A tyrosine in a loop is the landmark of the site we are looking at today. It belongs to a bacterial YdhG-like domain-containing protein, our target, and facing it is a helical minibinder of 71 residues. Everything I say about structure and binding comes from computation, not measurement.

Here is the target: MQDERITTLLQDISLSSDRHYAIVQAVRHAVLAIGDDVTEQVKYGGILFGSPQPFCGVFAYANHVSIEFSHGASLPDEYGLLEGKGKMRRHLKLHGIDDITALRVGHYIALAYTAPR

And here is the starting binder: DEEADLEFIRKIDERLNAVRGRTTDPKLAKMIIKHQAKLAEAAFHGGVDMGLFKSDSMVQVKKMEALLAQQ

Structure prediction before any mutation:
Amino acid sequence: MQDERITTLLQDISLSSDRHYAIVQAVRHAVLAIGDDVTEQVKYGGILFGSPQPFCGVFAYANHVSIEFSHGASLPDEYGLLEGKGKMRRHLKLHGIDDITALRVGHYIALAYTAPR
Amino acid sequence: DEEADLEFIRKIDERLNAVRGRTTDPKLAKMIIKHQAKLAEAAFHGGVDMGLFKSDSMVQVKKMEALLAQQ
Repeated sequence: MQDERITTLLQDISLSSDRHYAIVQAVRHAVLAIGDDVTEQVKYGGILFGSPQPFCGVFAYANHVSIEFSHGASLPDEYGLLEGKGKMRRHLKLHGIDDITALRVGHYIALAYTAPR
Repeated sequence: DEEADLEFIRKIDERLNAVRGRTTDPKLAKMIIKHQAKLAEAAFHGGVDMGLFKSDSMVQVKKMEALLAQQ
């Protein structure tokens, strides 16, 4: 059921943008690799990741892909790269695959995974 | 209030997922994913007029449900 929904979502993204598909898959694989207990589910046309509570998600928007951090306001932001005006939520906007490294996506994934929630 | 807004968004998302699972029409699938992106922006980014967004969301979800029913 969730595996079918993930497959359908990825196919829909791929039909809209090969670039966004590549970014979503790269982010998804990075999040899944952070821990054996990471789960994924389709929500809001994107993928929410939990362990077991949601800690981040990846969403393909019209002009970019965003990785969203549910409790991003409480994460250390040494590099000052997190964006967002919400009470708790922060994000990184990815326009190409190189942004994953440039915006230190792996760093923020690891922080979000280990943060209390 | 924020919790009520998120509950509305969650319910619209569930209705759109139900439509998506019952259609193979690529135009309808694109309409669904487009509106779900707006749900995600409303849920995560703020700065959205929630009254206007909720009114538009109800119109769009009902339109997409009606399109499914015509298949």

That tyrosine is target Y44. From the binder's first helix, I9 and D13 rest against it, while R20 pairs with target D12. From the second, A40 covers target F59 and Y61, F44 lies among target Y44, F59, E68 and R89, and H45 hydrogen-bonds to target E68. Each step changes the binder and is judged against the current lead, the best design so far.

We begin with N17Q+H45R, and the binder is expected to bind much more tightly. N17 has no stable partner, but the longer glutamine hydrogen-bonds to target R5 and the backbone of target V42. Arginine turns histidine's hydrogen bond with target E68 into a salt bridge and hydrogen-bonds to target S66 and H91. Extra reach may help at either position. This becomes the current lead.

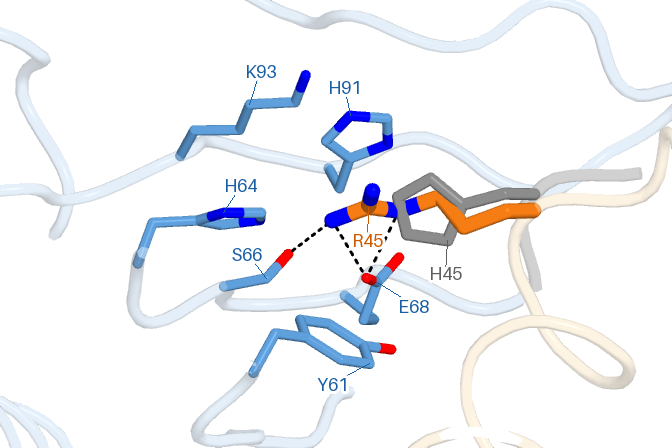
H45R near target S66, E68 and H91, with the old side chain gray, the new one orange and target residues blue. Here and below, any dashes link polar atoms that lie close in one sampled model; the text goes by what most predictions agree on, which may be fewer bonds.

Next is Q36L+R45T, and the predicted verdict is a badly impaired binder. Leucine keeps glutamine's contacts with target Y44 and G45. Threonine, short and neutral, only grazes target E68 and H91, so the lost salt bridge is the likelier cause. We keep the current lead.

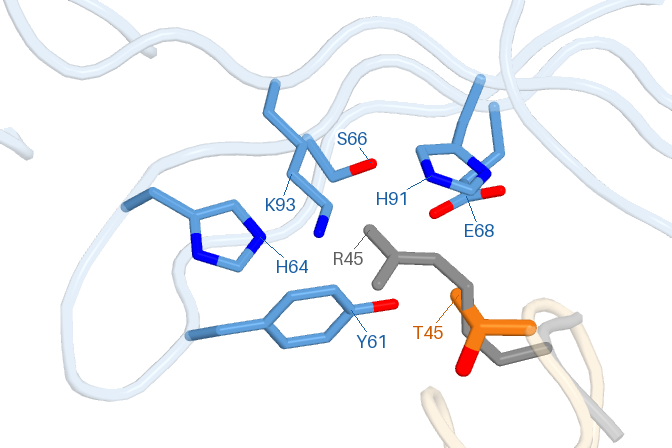
R45T beside target Y61, E68 and H91.

Under A40V+F44Y, modelled binding is severely impaired. Both changes add bulk beside target F59, so crowding is conceivable, but the binder cannot be placed reliably and we have no new contacts to check. Neither change stays.

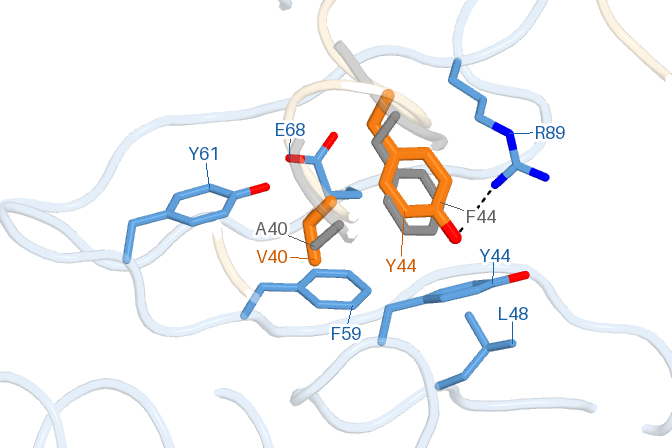
F44Y and A40V among target Y44, F59, Y61 and E68.

For R20A+E41R, predicted affinity is heavily compromised. Alanine cannot make arginine's salt bridge to target D12, and the other change reverses a charge near target Y61. With no trustworthy model of the complex, the cause remains open, and we drop the pair.

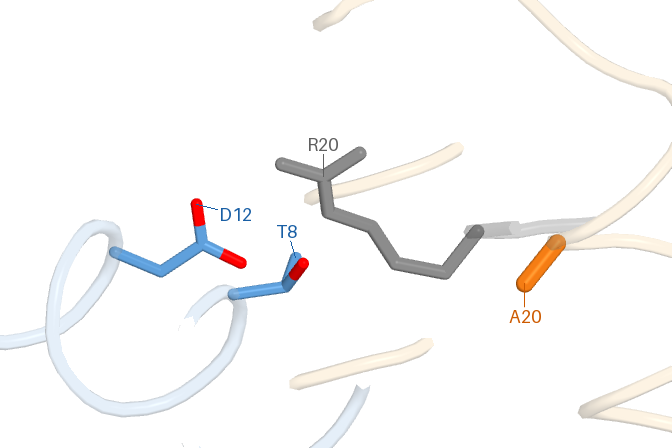
R20A opposite target T8 and D12.

For the E14Y+R45H variant, the computed strength of binding shrinks. E14 only brushes target K43, and tyrosine finds no lasting partner. Histidine touches target H91 but offers target E68 a hydrogen bond in place of a salt bridge. That suggests arginine's charge matters, and we retain the current lead.

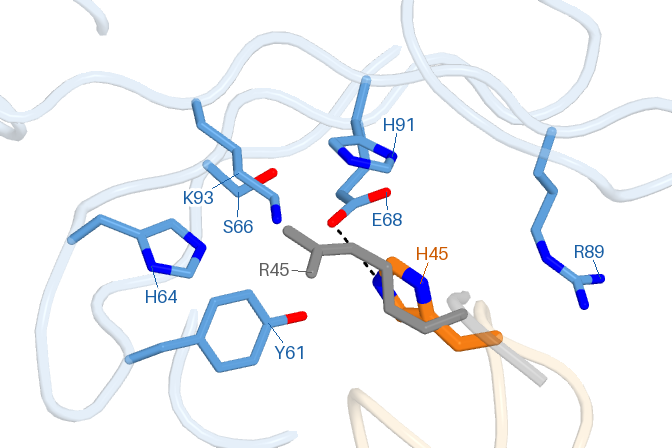
R45H alongside target S66, E68 and H91.

With R10D+E41P, the binder is expected to bind more tightly. R10 hardly reaches the target, whereas aspartate forms a salt bridge with target K43 and a hydrogen bond with target Y44. An acid plausibly suits that lysine better. Proline settles against target Y61, which glutamate only skimmed, so either change may contribute. Although binder Q17 loses its hydrogen bond to target R5 and binder Q36 loosens its contacts, this is now the current lead.

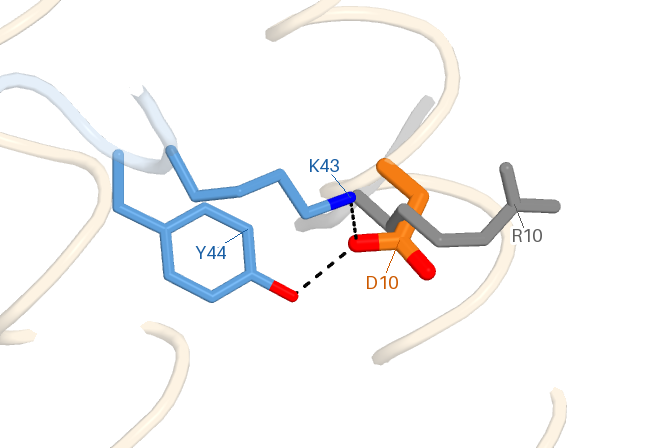
R10D next to target K43 and Y44.

Now take Q17A+F44W. The predicted verdict is a much poorer binder. Alanine gives up the hydrogen bond to the backbone of target V42. Tryptophan keeps phenylalanine's neighbours and adds target L48 and S70, so notice that touching more residues does not guarantee a better design. We keep neither.

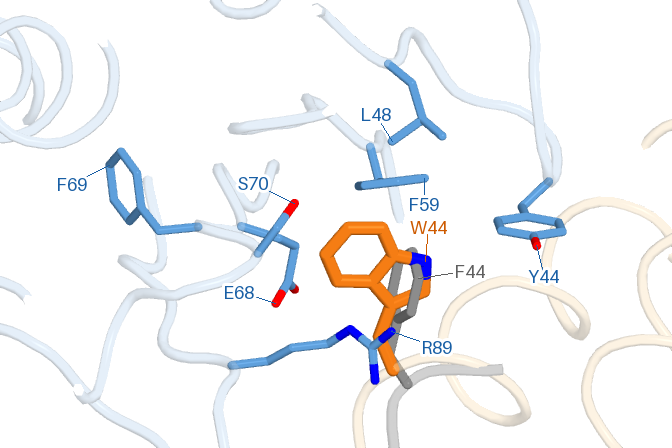
F44W amid target Y44, L48, F59, S70 and R89.

Binding under R20K+Q36M is predicted to be impaired. Lysine preserves the salt bridge to target D12 but loses arginine's contact with target T8, while methionine leans on target G45. Perhaps arginine's shape counts as well as its charge. The current lead stands.

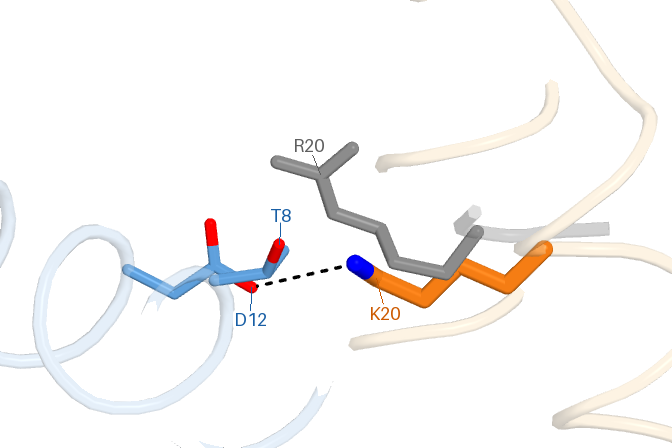
R20K facing target T8 and D12.

D13S+F44E falls in the compromised class for predicted affinity. Serine still hydrogen-bonds to the backbone of target Y44 but lets go of target K43. Glutamate gains a hydrogen bond to target H91, yet gives up the aromatic packing and puts negative charge beside target E68, probably a poor trade. Both are set aside.

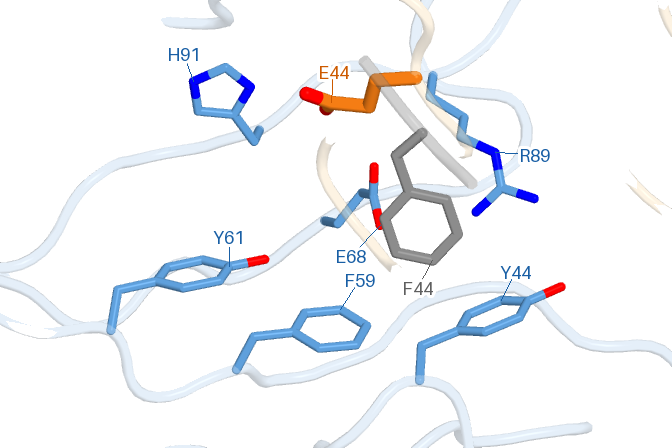
F44E near target F59, E68, R89 and H91.

For Q17F+L39P, modelled binding strength shrinks sharply. Phenylalanine lies against target R5 and T8, but its ring cannot hydrogen-bond to target V42. Proline removes leucine's contact with target Y44 and may distort the second helix. The whole binder shifts, and we stay with the current lead.

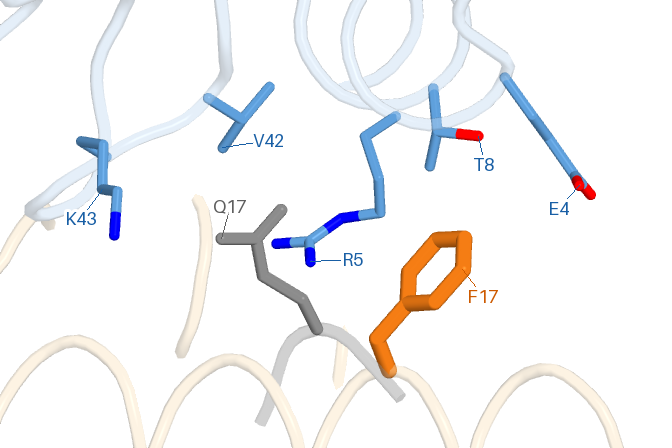
Q17F beside target R5, T8 and V42.

With E14L+L39Y, the binder is expected to bind far less tightly. In the current lead, E14 forms a salt bridge with target R5 and L39 rests on target Y44. Neither replacement holds a contact, so both helices seem to lose support. Neither goes forward.

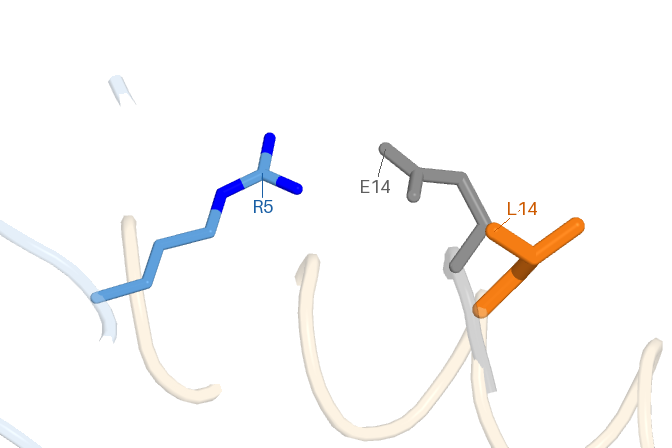
E14L opposite target R5.

For R20E+R45P, the computed verdict is a severely impaired binder. No dependable arrangement emerges, so I can only reason from chemistry: glutamate could repel target D12, and proline cannot pair with target E68. The current lead remains.

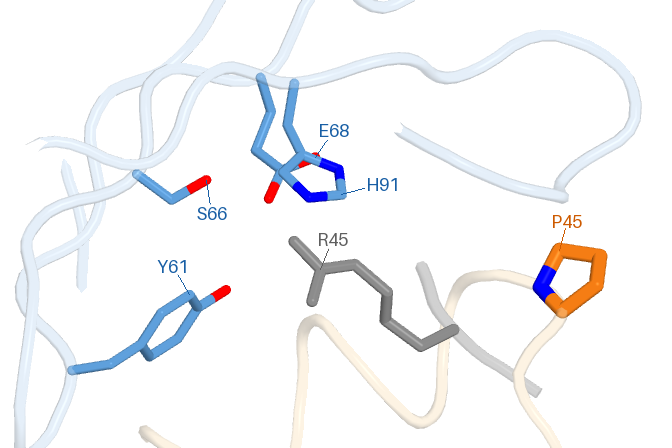
R45P with target Y61, S66, E68 and H91.

Under A43L+S55K, predicted binding is improved. Leucine offers target Y44 a larger nonpolar surface than alanine does. Meanwhile, binder F44 loses touch with that tyrosine and binder R45 regains a hydrogen bond to target H91. Position 55, on the binder's third helix, has no stable target contact either way, so leucine seems the likelier contributor, though it is not tested alone. Both changes enter the current lead.

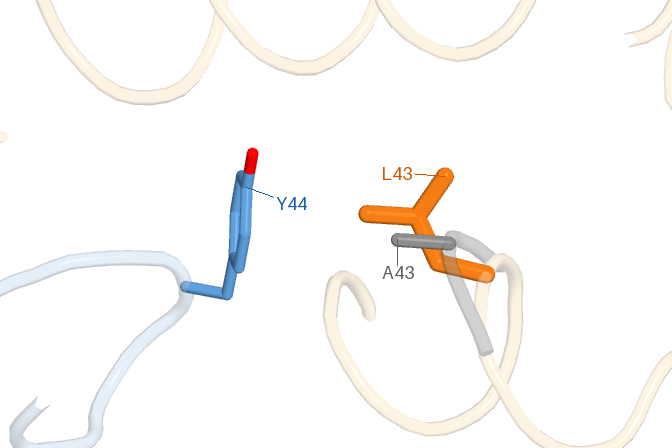
A43L against target Y44.

The next step, I33A+A40R, leaves predicted affinity greatly compromised. Alanine loses isoleucine's contact with target D12. Arginine gains a salt bridge to target E68, but also approaches the positive target R89, and binder Q17 and L43 lose contacts. It may simply be too large here. We discard both.

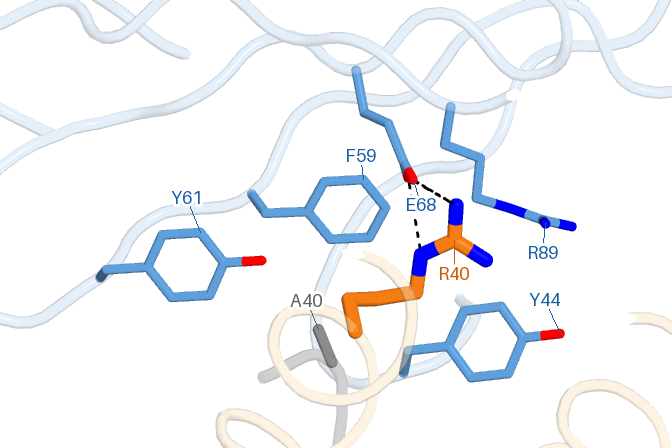
A40R among target Y44, F59, E68 and R89.

For D13A+E14R, the computed strength of binding drops steeply. Alanine still touches target Y44 but loses the hydrogen bond to its backbone, and the charge reversal ends the salt bridge with target R5. Binder D10 also loses its hydrogen bond to the tyrosine. These first-helix acids appear to work together, and we leave them in place.

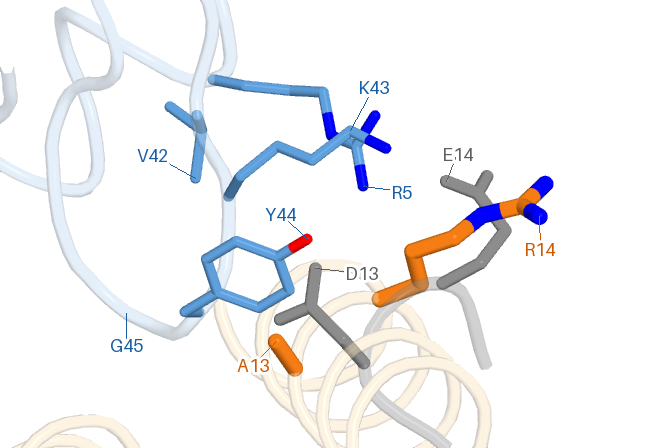
D13A and E14R near target R5, K43 and Y44.

With Q17E+R45T, the binder is expected to bind less tightly. Glutamate trades the backbone hydrogen bond at target V42 for a salt bridge with target R5, while binder E14 loses its own bridge to that arginine. Threonine gives up target E68 and H91. The new pairing apparently cannot cover those losses, and the current lead holds.

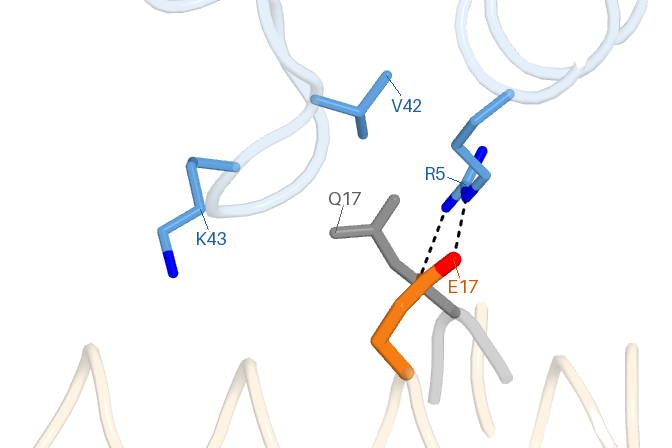
Q17E beside target R5, V42 and K43.

Consider R20L+L39F, where the predicted verdict is a much weaker binder. Leucine loses both target T8 and D12, while phenylalanine maintains the contact with target Y44. I suspect the missing arginine, since binder D13, E14 and Q17 also shed contacts along the same helix. Neither change is kept.

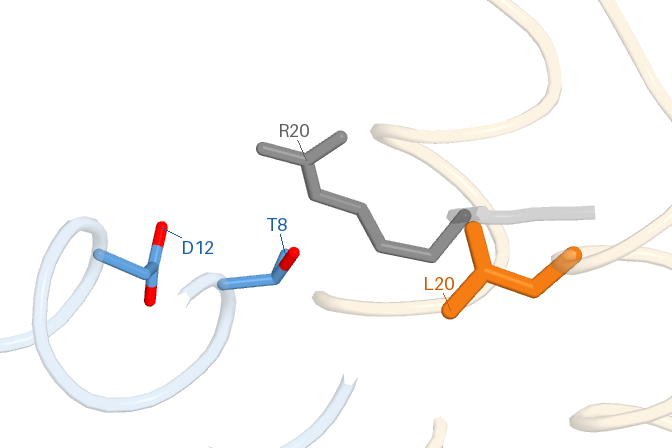
R20L across from target T8 and D12.

Under Q17D+F44R, modelled binding is strongly impaired. Aspartate pairs with target R5 and arginine with target E68, but the hydrogen bond to target V42 and the packing against target F59 disappear, and the binder moves. Matching charges seem a poor substitute for fit, and we set this variant aside.

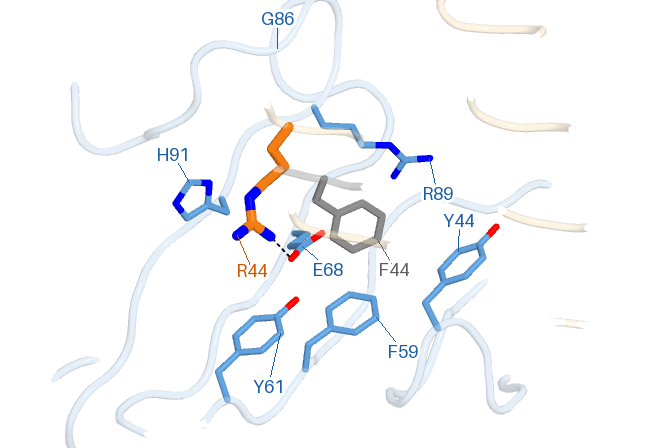
F44R near target F59, E68, G86 and R89.

The best design overall therefore carries R10D+N17Q+E41P+A43L+H45R+S55K. It is predicted to bind far better than the start, with a confidently modelled interface.

Here is its sequence: DEEADLEFIDKIDERLQAVRGRTTDPKLAKMIIKHQAKLAPALFRGGVDMGLFKKDSMVQVKKMEALLAQQ

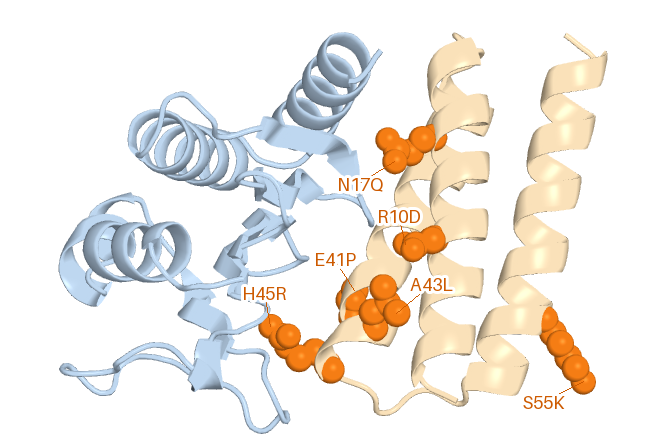
The final complex, with the target pale blue, the binder pale orange and side chains that differ from the start as orange spheres.

So what does this target want? Because the changes come in pairs, each preference is an inference. On the binder's first helix, the predictions favor well-placed polar groups: aspartates at 10 and 13 for target Y44 and K43, glutamate at 14 for target R5, glutamine at 17 for the backbone of target V42, and arginine at 20 for target T8 and D12.

They also favor nonpolar cover for the target's aromatic rings. Binder I9, L39 and L43 surround target Y44, small A40 sits over target F59 and Y61, P41 meets target Y61, and F44 lies against target F59. Alongside, binder R45 supplies the reach and charge for target E68 and H91.

What the predictions discourage is shortening either of those arginines, enlarging binder position 40, replacing binder F44 with something charged or bulkier, and giving up a backbone hydrogen bond or good packing just to add a salt bridge.